Design review of a minibinder against a VOC domain-containing protein

The target was a VOC domain-containing protein, or possibly one domain of it.

Target sequence: MLKLKRIDNMDIVTRDVGRLVDFYHGILGLDFFLPYAPGQSWAAIDLGNLTLYVLKTELGQPAPRRAATGAQNPPGLDSIAFEVEDLDEAMAALEGKVEWVAAQIGTWRHASGTHYRFRAFYDPDGNKLFVTEPHKVPVA

Starting binder sequence: MSRAFAFVEDWDEEMLEQAIEMLVKRIEAFLERRAKSGGPLSKADLRQLDRIDRLYRIIVRAAERIERRRQ

Folding the sequences together gives this model.
């Protein structure tokens, strides 16, 4: 019987490991899981519950960038979402440091009143990332 | 764990020492947080212990590879 325990890691390939490290570690503030030395062809970024491996490729054909709205994108993995406590604080911390996918924040809202806010941006290779608040539920 | 083992096969002693320092920092941070909380281990605590254990096993593997290359 197949029993999946957890997502152990994710890989992202890049032509420039140092540039992605500067972004994920330097701008986003994520720690390393394994030591990193400049010039290394790989990096291990700690996402808390899994590792993001950044791996060098010599191939030069990037995937097309994904739009903010998932329904406008072709099939495939779309984004990585980082949870934050407060979206306004996160956007202020990232202001001037990232390329936002759209000018406005997104909101998911259920008829019950359950909702959350989010906003998408790109890493230096054009991969789509989110900062997103936890789900907020109405008080009874 | 097998993926991380591939990355550390060629570590030198300096990289191993840096990884050990990172392990010590993770253990210290965990112990500091536990001293402040004092309660039962949370799910977040268990995840942190799992990350500590994984890093420890990677360090052991790297040390074994360095020792074999010295022979």
């Amino acid at each position: 019987m197949l029993k999946l325990k957890r997502i152990d890691n994710m890989d992202i390939v890049t032509r420039d490991v140092g540039r992605l490290v500067d972004f994920y570690h330097g701008i986003l503030g994520l720690d390393f899981f394994l030591p990193y030395a400049p010039g290394q062809s790989w990096a291990a970024i700690d996402l808390g519950n899994l590792t993001l491996y950044v791996l060098k490729t010599e191939l030069g054909q990037p995937a097309p960038r994904r739009a903010a709205t998932g329904a406008q994108n072709p099939p495939g993995l779309d984004s990585i979402a980082f949870e934050v406590e407060d979206l306004d604080e996160a956007m202020a911390a990232l202001e001037g440091k990232v390329e936002w996918v759209a000018a406005q924040i997104g909101t998911w809202r259920h008829a019950s009143g359950t909702h959350y806010r989010f906003r998408a941006f790109y890493d230096p290779d054009g991969n789509k990332l989110f900062v997103t608040e936890p789900h907020k539920v109405p008080v009874a | 764990m097998s993926r991380a083992f591939a990355f550390v096969e060629d570590w030198d002693e300096e990289m191993l020492e840096q990884a050990i320092e990172m392990l010590v920092k993770r253990i210290e941070a965990f112990l500091e947080r536990r001293a402040k909380s004092g309660g039962p281990l949370s799910k977040a605590d268990l995840r942190q212990l799992d990350r500590i254990d994984r890093l420890y096993r990677i360090i052991v593997r790297a040390a074994e590879r360095i020792e074999r290359r010295r022979q």

All structures and outcomes here were computed rather than measured, and real binding may differ.

Step 1 made R26Y in the binder's second helix, and the design ranked worse than the start. Arg26 had formed a salt bridge with target Asp46 and a hydrogen bond to the backbone of target Phe32. Tyrosine kept the hydrogen bond but had no charge to offer Asp46, a likely reason for the drop. The third helix also adjusted, with binder Arg51 losing its contacts with target Leu50 and Thr51.

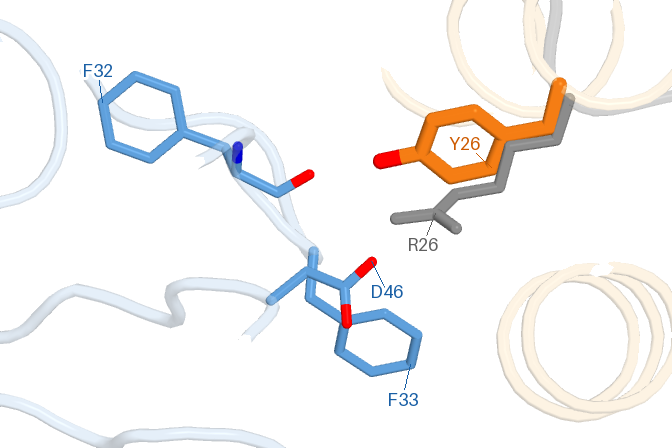
R26Y, with the old side chain in gray, the new one in orange, and target Phe32, Phe33 and Asp46 in blue. Only one of the repeated predictions is pictured each time, with dashes for its possible hydrogen bonds; a bond that most other predictions lack is treated as absent in the text.

Step 2, A19V in the second helix, was predicted to impair binding. Valine rested against target Pro35 as alanine had, but binder Trp11 lost touch with that proline and binder Met22 with target Phe32. The branched side chain may have been too bulky to let these neighbours settle against the target loop.

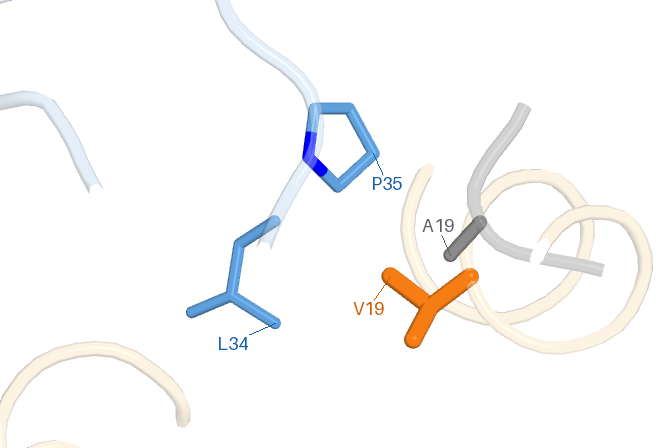
A19V beside target Leu34 and Pro35.

In step 3, R26W was predicted to be deleterious. Tryptophan lay against target Phe33, giving up both the salt bridge to target Asp46 and the hydrogen bond to the backbone of target Phe32. Aromatic packing apparently could not replace those polar interactions.

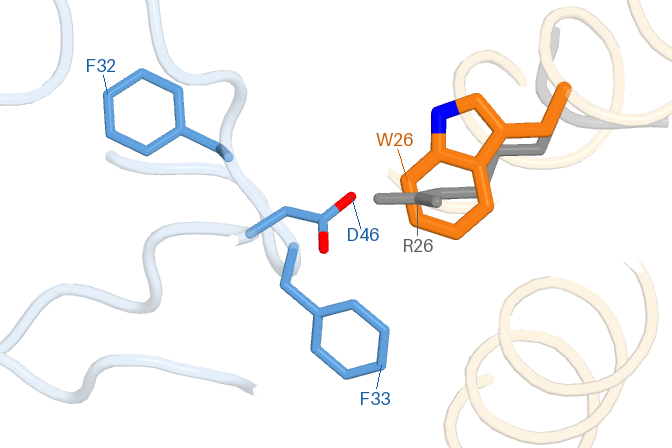
R26W with target Phe32, Phe33 and Asp46.

Step 4 tried F7W in the first helix and was predicted to be neutral, so the starting design remained the current lead. Tryptophan covered the same target strand residues as phenylalanine, namely Trp42, Tyr53 and Leu55. The larger ring seemed to fit, but it found no new partner.

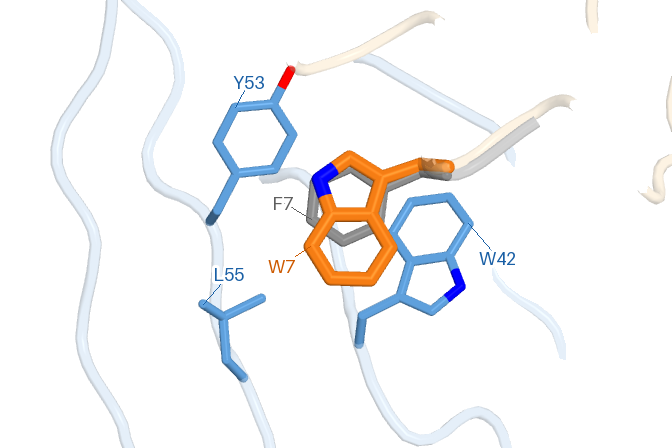
F7W against target Trp42, Tyr53 and Leu55.

R51E, a charge reversal in the third helix, ranked worse in step 5. Binder Arg51 had paired with target Asp46, leaned on target Phe33 and Leu50, and hydrogen bonded to target Thr51 and the Leu50 backbone. Glutamate exchanged all of this for a salt bridge with target Arg6, which was probably too little to compensate for the lost network.

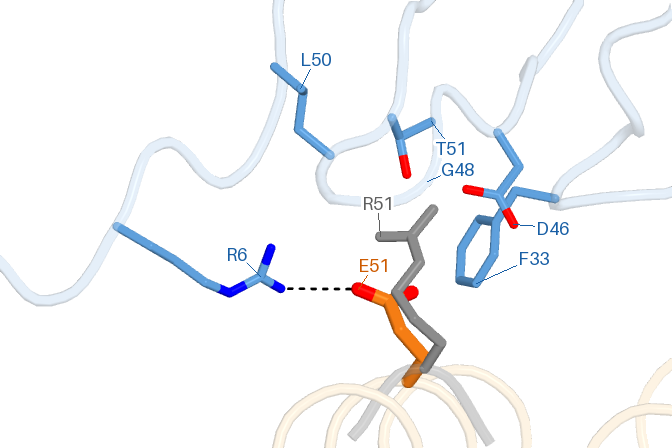
R51E among target Arg6, Phe33, Asp46, Gly48, Leu50 and Thr51.

Step 6 introduced M22R in the second helix, an edit predicted to be tolerated. Methionine had lain along the target loop from Phe32 to Pro35. Arginine still touched Phe32 and Pro35, and replaced the packing against Phe33 and Leu34 with a salt bridge to target Asp31 and a hydrogen bond to the Phe32 backbone. The polar gains may have balanced the hydrophobic losses, and the current lead kept Met22.

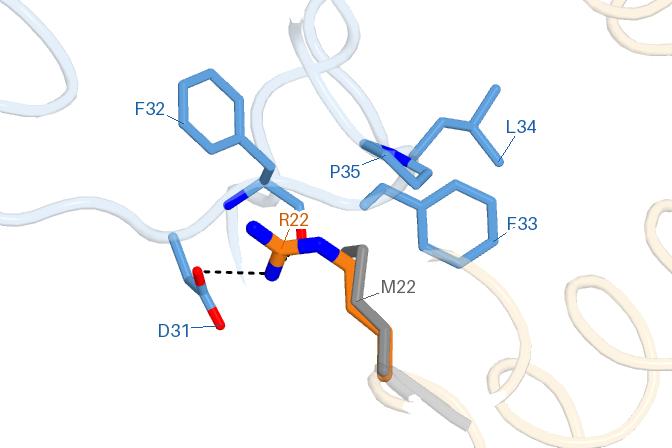
M22R along target Asp31, Phe32, Phe33, Leu34 and Pro35.

With M15Q in step 7, the ranking stayed about the same and the edit was not kept. Met15, early in the binder's second helix, had packed against target Pro35, whereas glutamine only grazed it. This particular contact with the proline therefore seemed to contribute little.

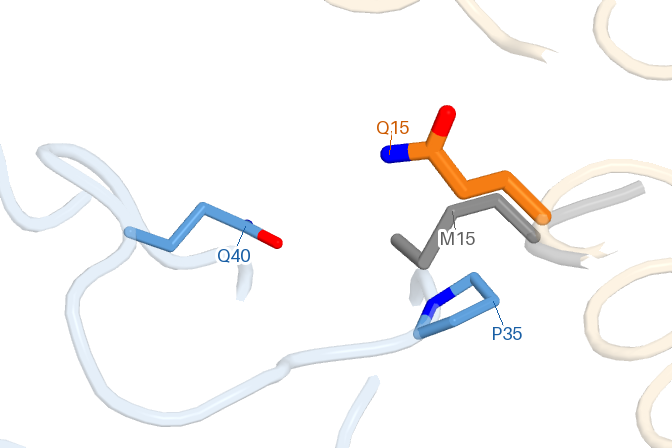
M15Q near target Pro35 and Gln40.

Step 8, R26M, was predicted to be damaging. Methionine made no lasting contact with the target, leaving the interactions with target Asp46 and the Phe32 backbone unreplaced. Since a flexible neutral side chain had now ranked worse along with the aromatic ones, the missing positive charge was the simplest shared explanation.

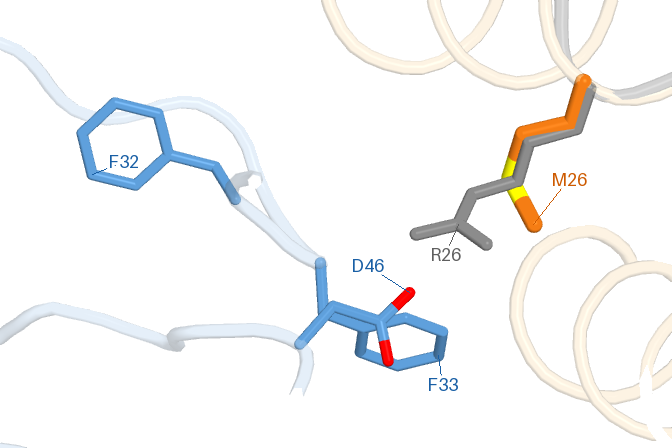
R26M with target Phe32, Phe33 and Asp46.

In step 9, L55A in the binder's third helix was predicted to be neutral and was not carried forward. Alanine still reached target Phe33, as leucine had, although binder Met22 and Ile58 lost their contacts with that ring. In this background the thinner packing had no evident cost.

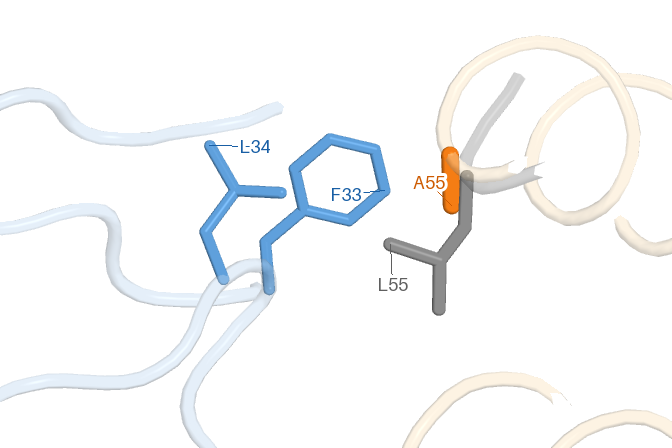
Binder edit L55A beside target Phe33 and Leu34.

Step 10 placed A6R in the first helix, and the design ranked better, becoming the current lead. Neither alanine nor arginine at this position made a steady contact with the target. Nearby, binder Arg3, already paired with target Asp11, gained a hydrogen bond to target Asn9. The benefit may thus have been indirect, as the edited residue's own contacts did not explain it.

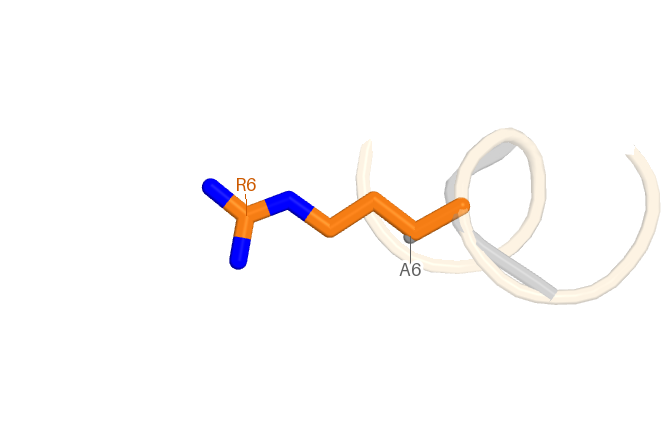
Binder edit A6R, with no target residue close enough to be drawn.

Step 11 applied L55A to the new lead, where it was predicted to be deleterious. Alanine again touched target Phe33 while binder Met22 lost that ring, and new packing appeared between binder Val8 and target Trp42 and between binder Arg51 and target Thr51. The contacts did not clearly explain the difference from step 9, but the result cautioned against assuming that a neutral edit stays neutral in another background.

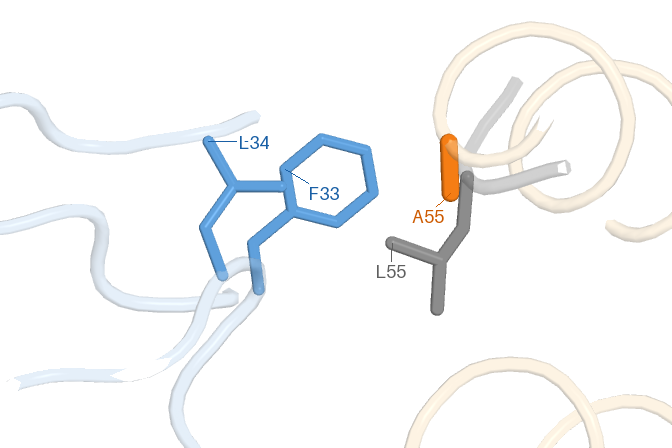
Binder edit L55A, shown with target Phe33 and Leu34.

V8L, in the first helix, left the ranking essentially unchanged in step 12. Valine had only brushed target Leu34, and leucine found no steady partner. Farther away, binder Arg47 gained a salt bridge with target Asp8, and binder Arg47 and Gln48 hydrogen bonded to the target backbone at Asn49 and Gly48, respectively. These additions brought no net advantage, and Val8 stayed.

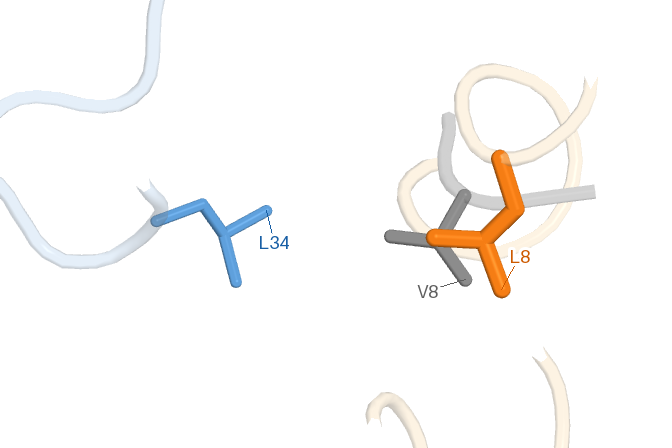
V8L near target Leu34.

Step 13, D50E in the third helix, was predicted to improve binding and joined A6R in the current lead. Aspartate had scarcely reached target Arg6, while glutamate, longer by a methylene group, formed a salt bridge with it. Binder Arg54 also no longer sat close to that like charge. Elsewhere, binder Arg47 engaged target Asp8 and the Asn49 backbone, and binder Met15 met target Ala37. Because the Arg47 and Arg54 changes had appeared without benefit in step 12, the direct salt bridge was the likelier cause.

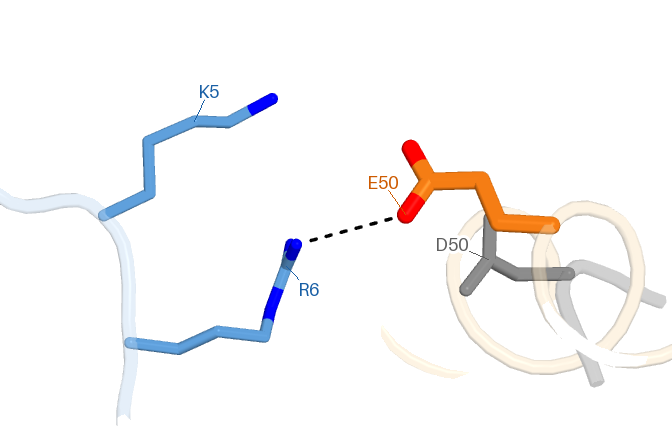
D50E beside target Lys5 and Arg6.

In step 14, F7L was predicted to be advantageous and was carried forward with A6R+D50E. Leucine kept the packing against target Trp42 and Tyr53 and no longer reached target Leu55, while its backbone gained a hydrogen bond to Trp42. The smaller side chain may have let the first helix settle into a position suited to that bond while still covering the aromatic surface.

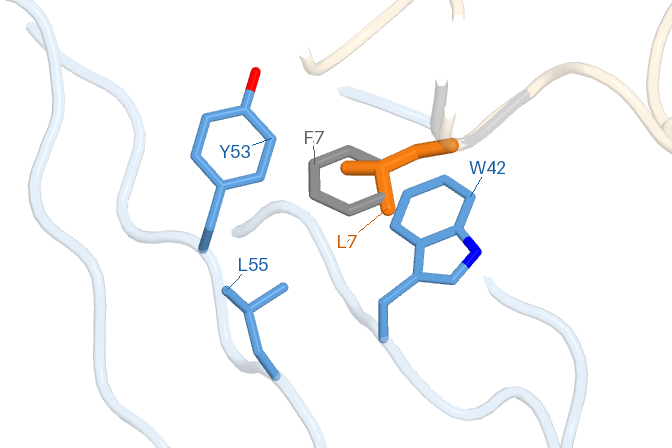
F7L with target Trp42, Tyr53 and Leu55.

L7S followed in step 15 and ranked far worse than the current lead. Serine made only glancing contact with target Trp42, losing the backbone hydrogen bond and the packing against target Tyr53. The salt bridge from binder Arg3 to target Asp11 also disappeared, as did the contact of binder Leu55 with target Phe33. A small polar residue probably left the helix without its hydrophobic anchor.

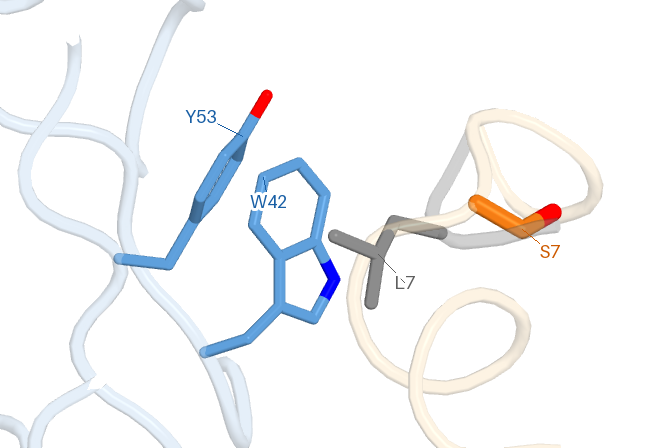
L7S near target Trp42 and Tyr53.

Step 16 made L7I, which was predicted to be strongly damaging. Isoleucine still lay against target Trp42 and Tyr53, but the backbone hydrogen bond was gone, and binder Val8 and Met15 parted from target Trp42 and Ala37, respectively. Phenylalanine and tryptophan had also lacked that bond, so its loss may have been only part of the cause. Isoleucine matches leucine in size but branches closer to the backbone, which suggested a problem of shape.

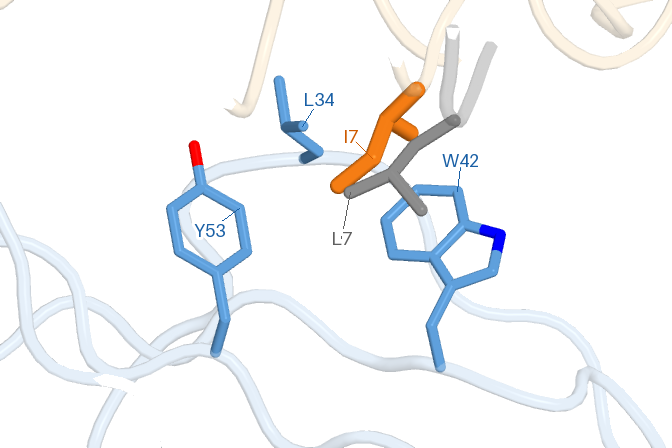
L7I with target Leu34, Trp42 and Tyr53.

R26K was predicted to be tolerated in step 17, with no gain to displace the current lead. There, Arg26 rested on target Phe33 and paired with target Asp46. Lysine preserved both interactions and added a hydrogen bond to the backbone of target Phe32. Set against tyrosine, tryptophan and methionine, this supported the inference that the position needed a positive charge within reach of Asp46.

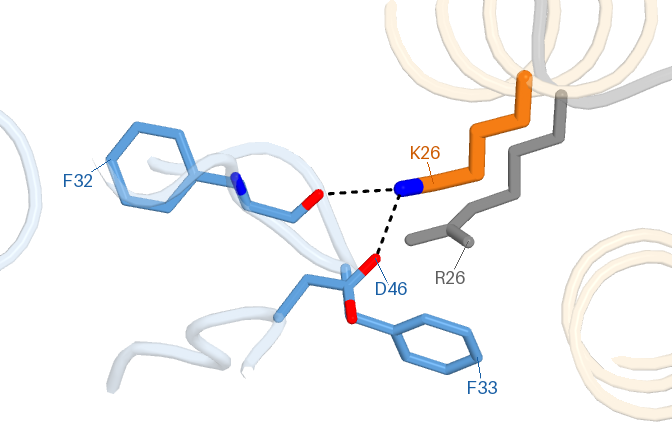
R26K with target Phe32, Phe33 and Asp46.

In step 18, L55Y was predicted to impair binding severely. Tyrosine kept leucine's contact with target Phe33 and extended to target Leu34, while binder Arg26 gained hydrogen bonds to the same loop's backbone. However, binder Met22 lost target Phe33, binder Val8 lost target Trp42, and the salt bridge from binder Arg47 to target Asp8 broke. With losses in all three helices, the bulky ring may have shifted how the whole binder sat.

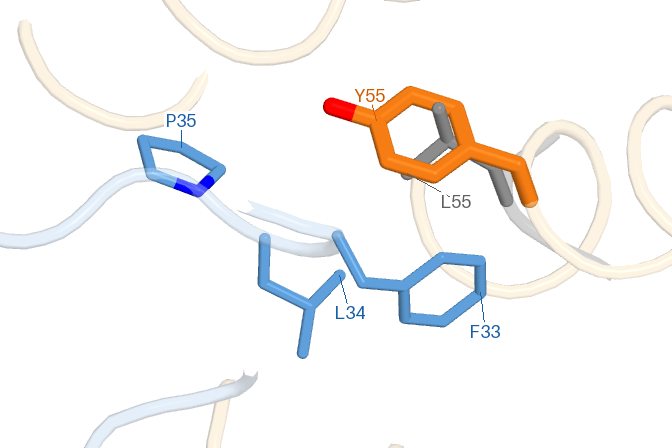
Binder edit L55Y beside target Phe33, Leu34 and Pro35.

The best design overall was the lead from step 14, carrying A6R+F7L+D50E. It ranked far better than the start, and its interface was predicted with confidence.

Final binder sequence: MSRAFRLVEDWDEEMLEQAIEMLVKRIEAFLERRAKSGGPLSKADLRQLERIDRLYRIIVRAAERIERRRQ

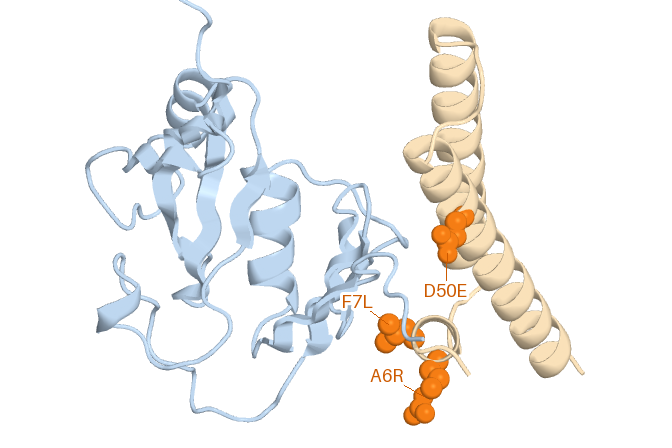
The whole final complex, with the target in pale blue, the binder in pale orange, and the side chains changed by A6R+F7L+D50E as orange spheres.

The predictions favored a binder that covered two hydrophobic areas of the target with well-fitted side chains. On target Trp42 and Tyr53, binder position 7 did best as leucine. Phenylalanine and tryptophan were comparable to each other, and serine and isoleucine fell far below leucine. The target loop from Phe32 to Pro35 was held by binder Trp11, Met15, Gln18, Ala19, Met22, Leu55 and Ile58. Here the predictions preferred alanine to valine at position 19, and leucine at position 55, where alanine was neutral at best and tyrosine very costly. Positions 15 and 22 were more forgiving, accepting glutamine and arginine, respectively, in the starting design.

Around this packing, the predictions favored complementary charges: arginine or lysine at binder position 26 and arginine at 51 for target Asp46, and glutamate at 50 to reach target Arg6. In the best design, binder Arg3 also paired with target Asp11, and binder Arg47 and Arg54 with target Asp8, though none of these was tested by an edit. Arginine at binder position 6 was favored without a steady contact of its own. The changes to avoid were removing the positive charge at 26, reversing it at 51, placing a small polar or beta-branched residue at 7, and adding bulk at 19 or 55.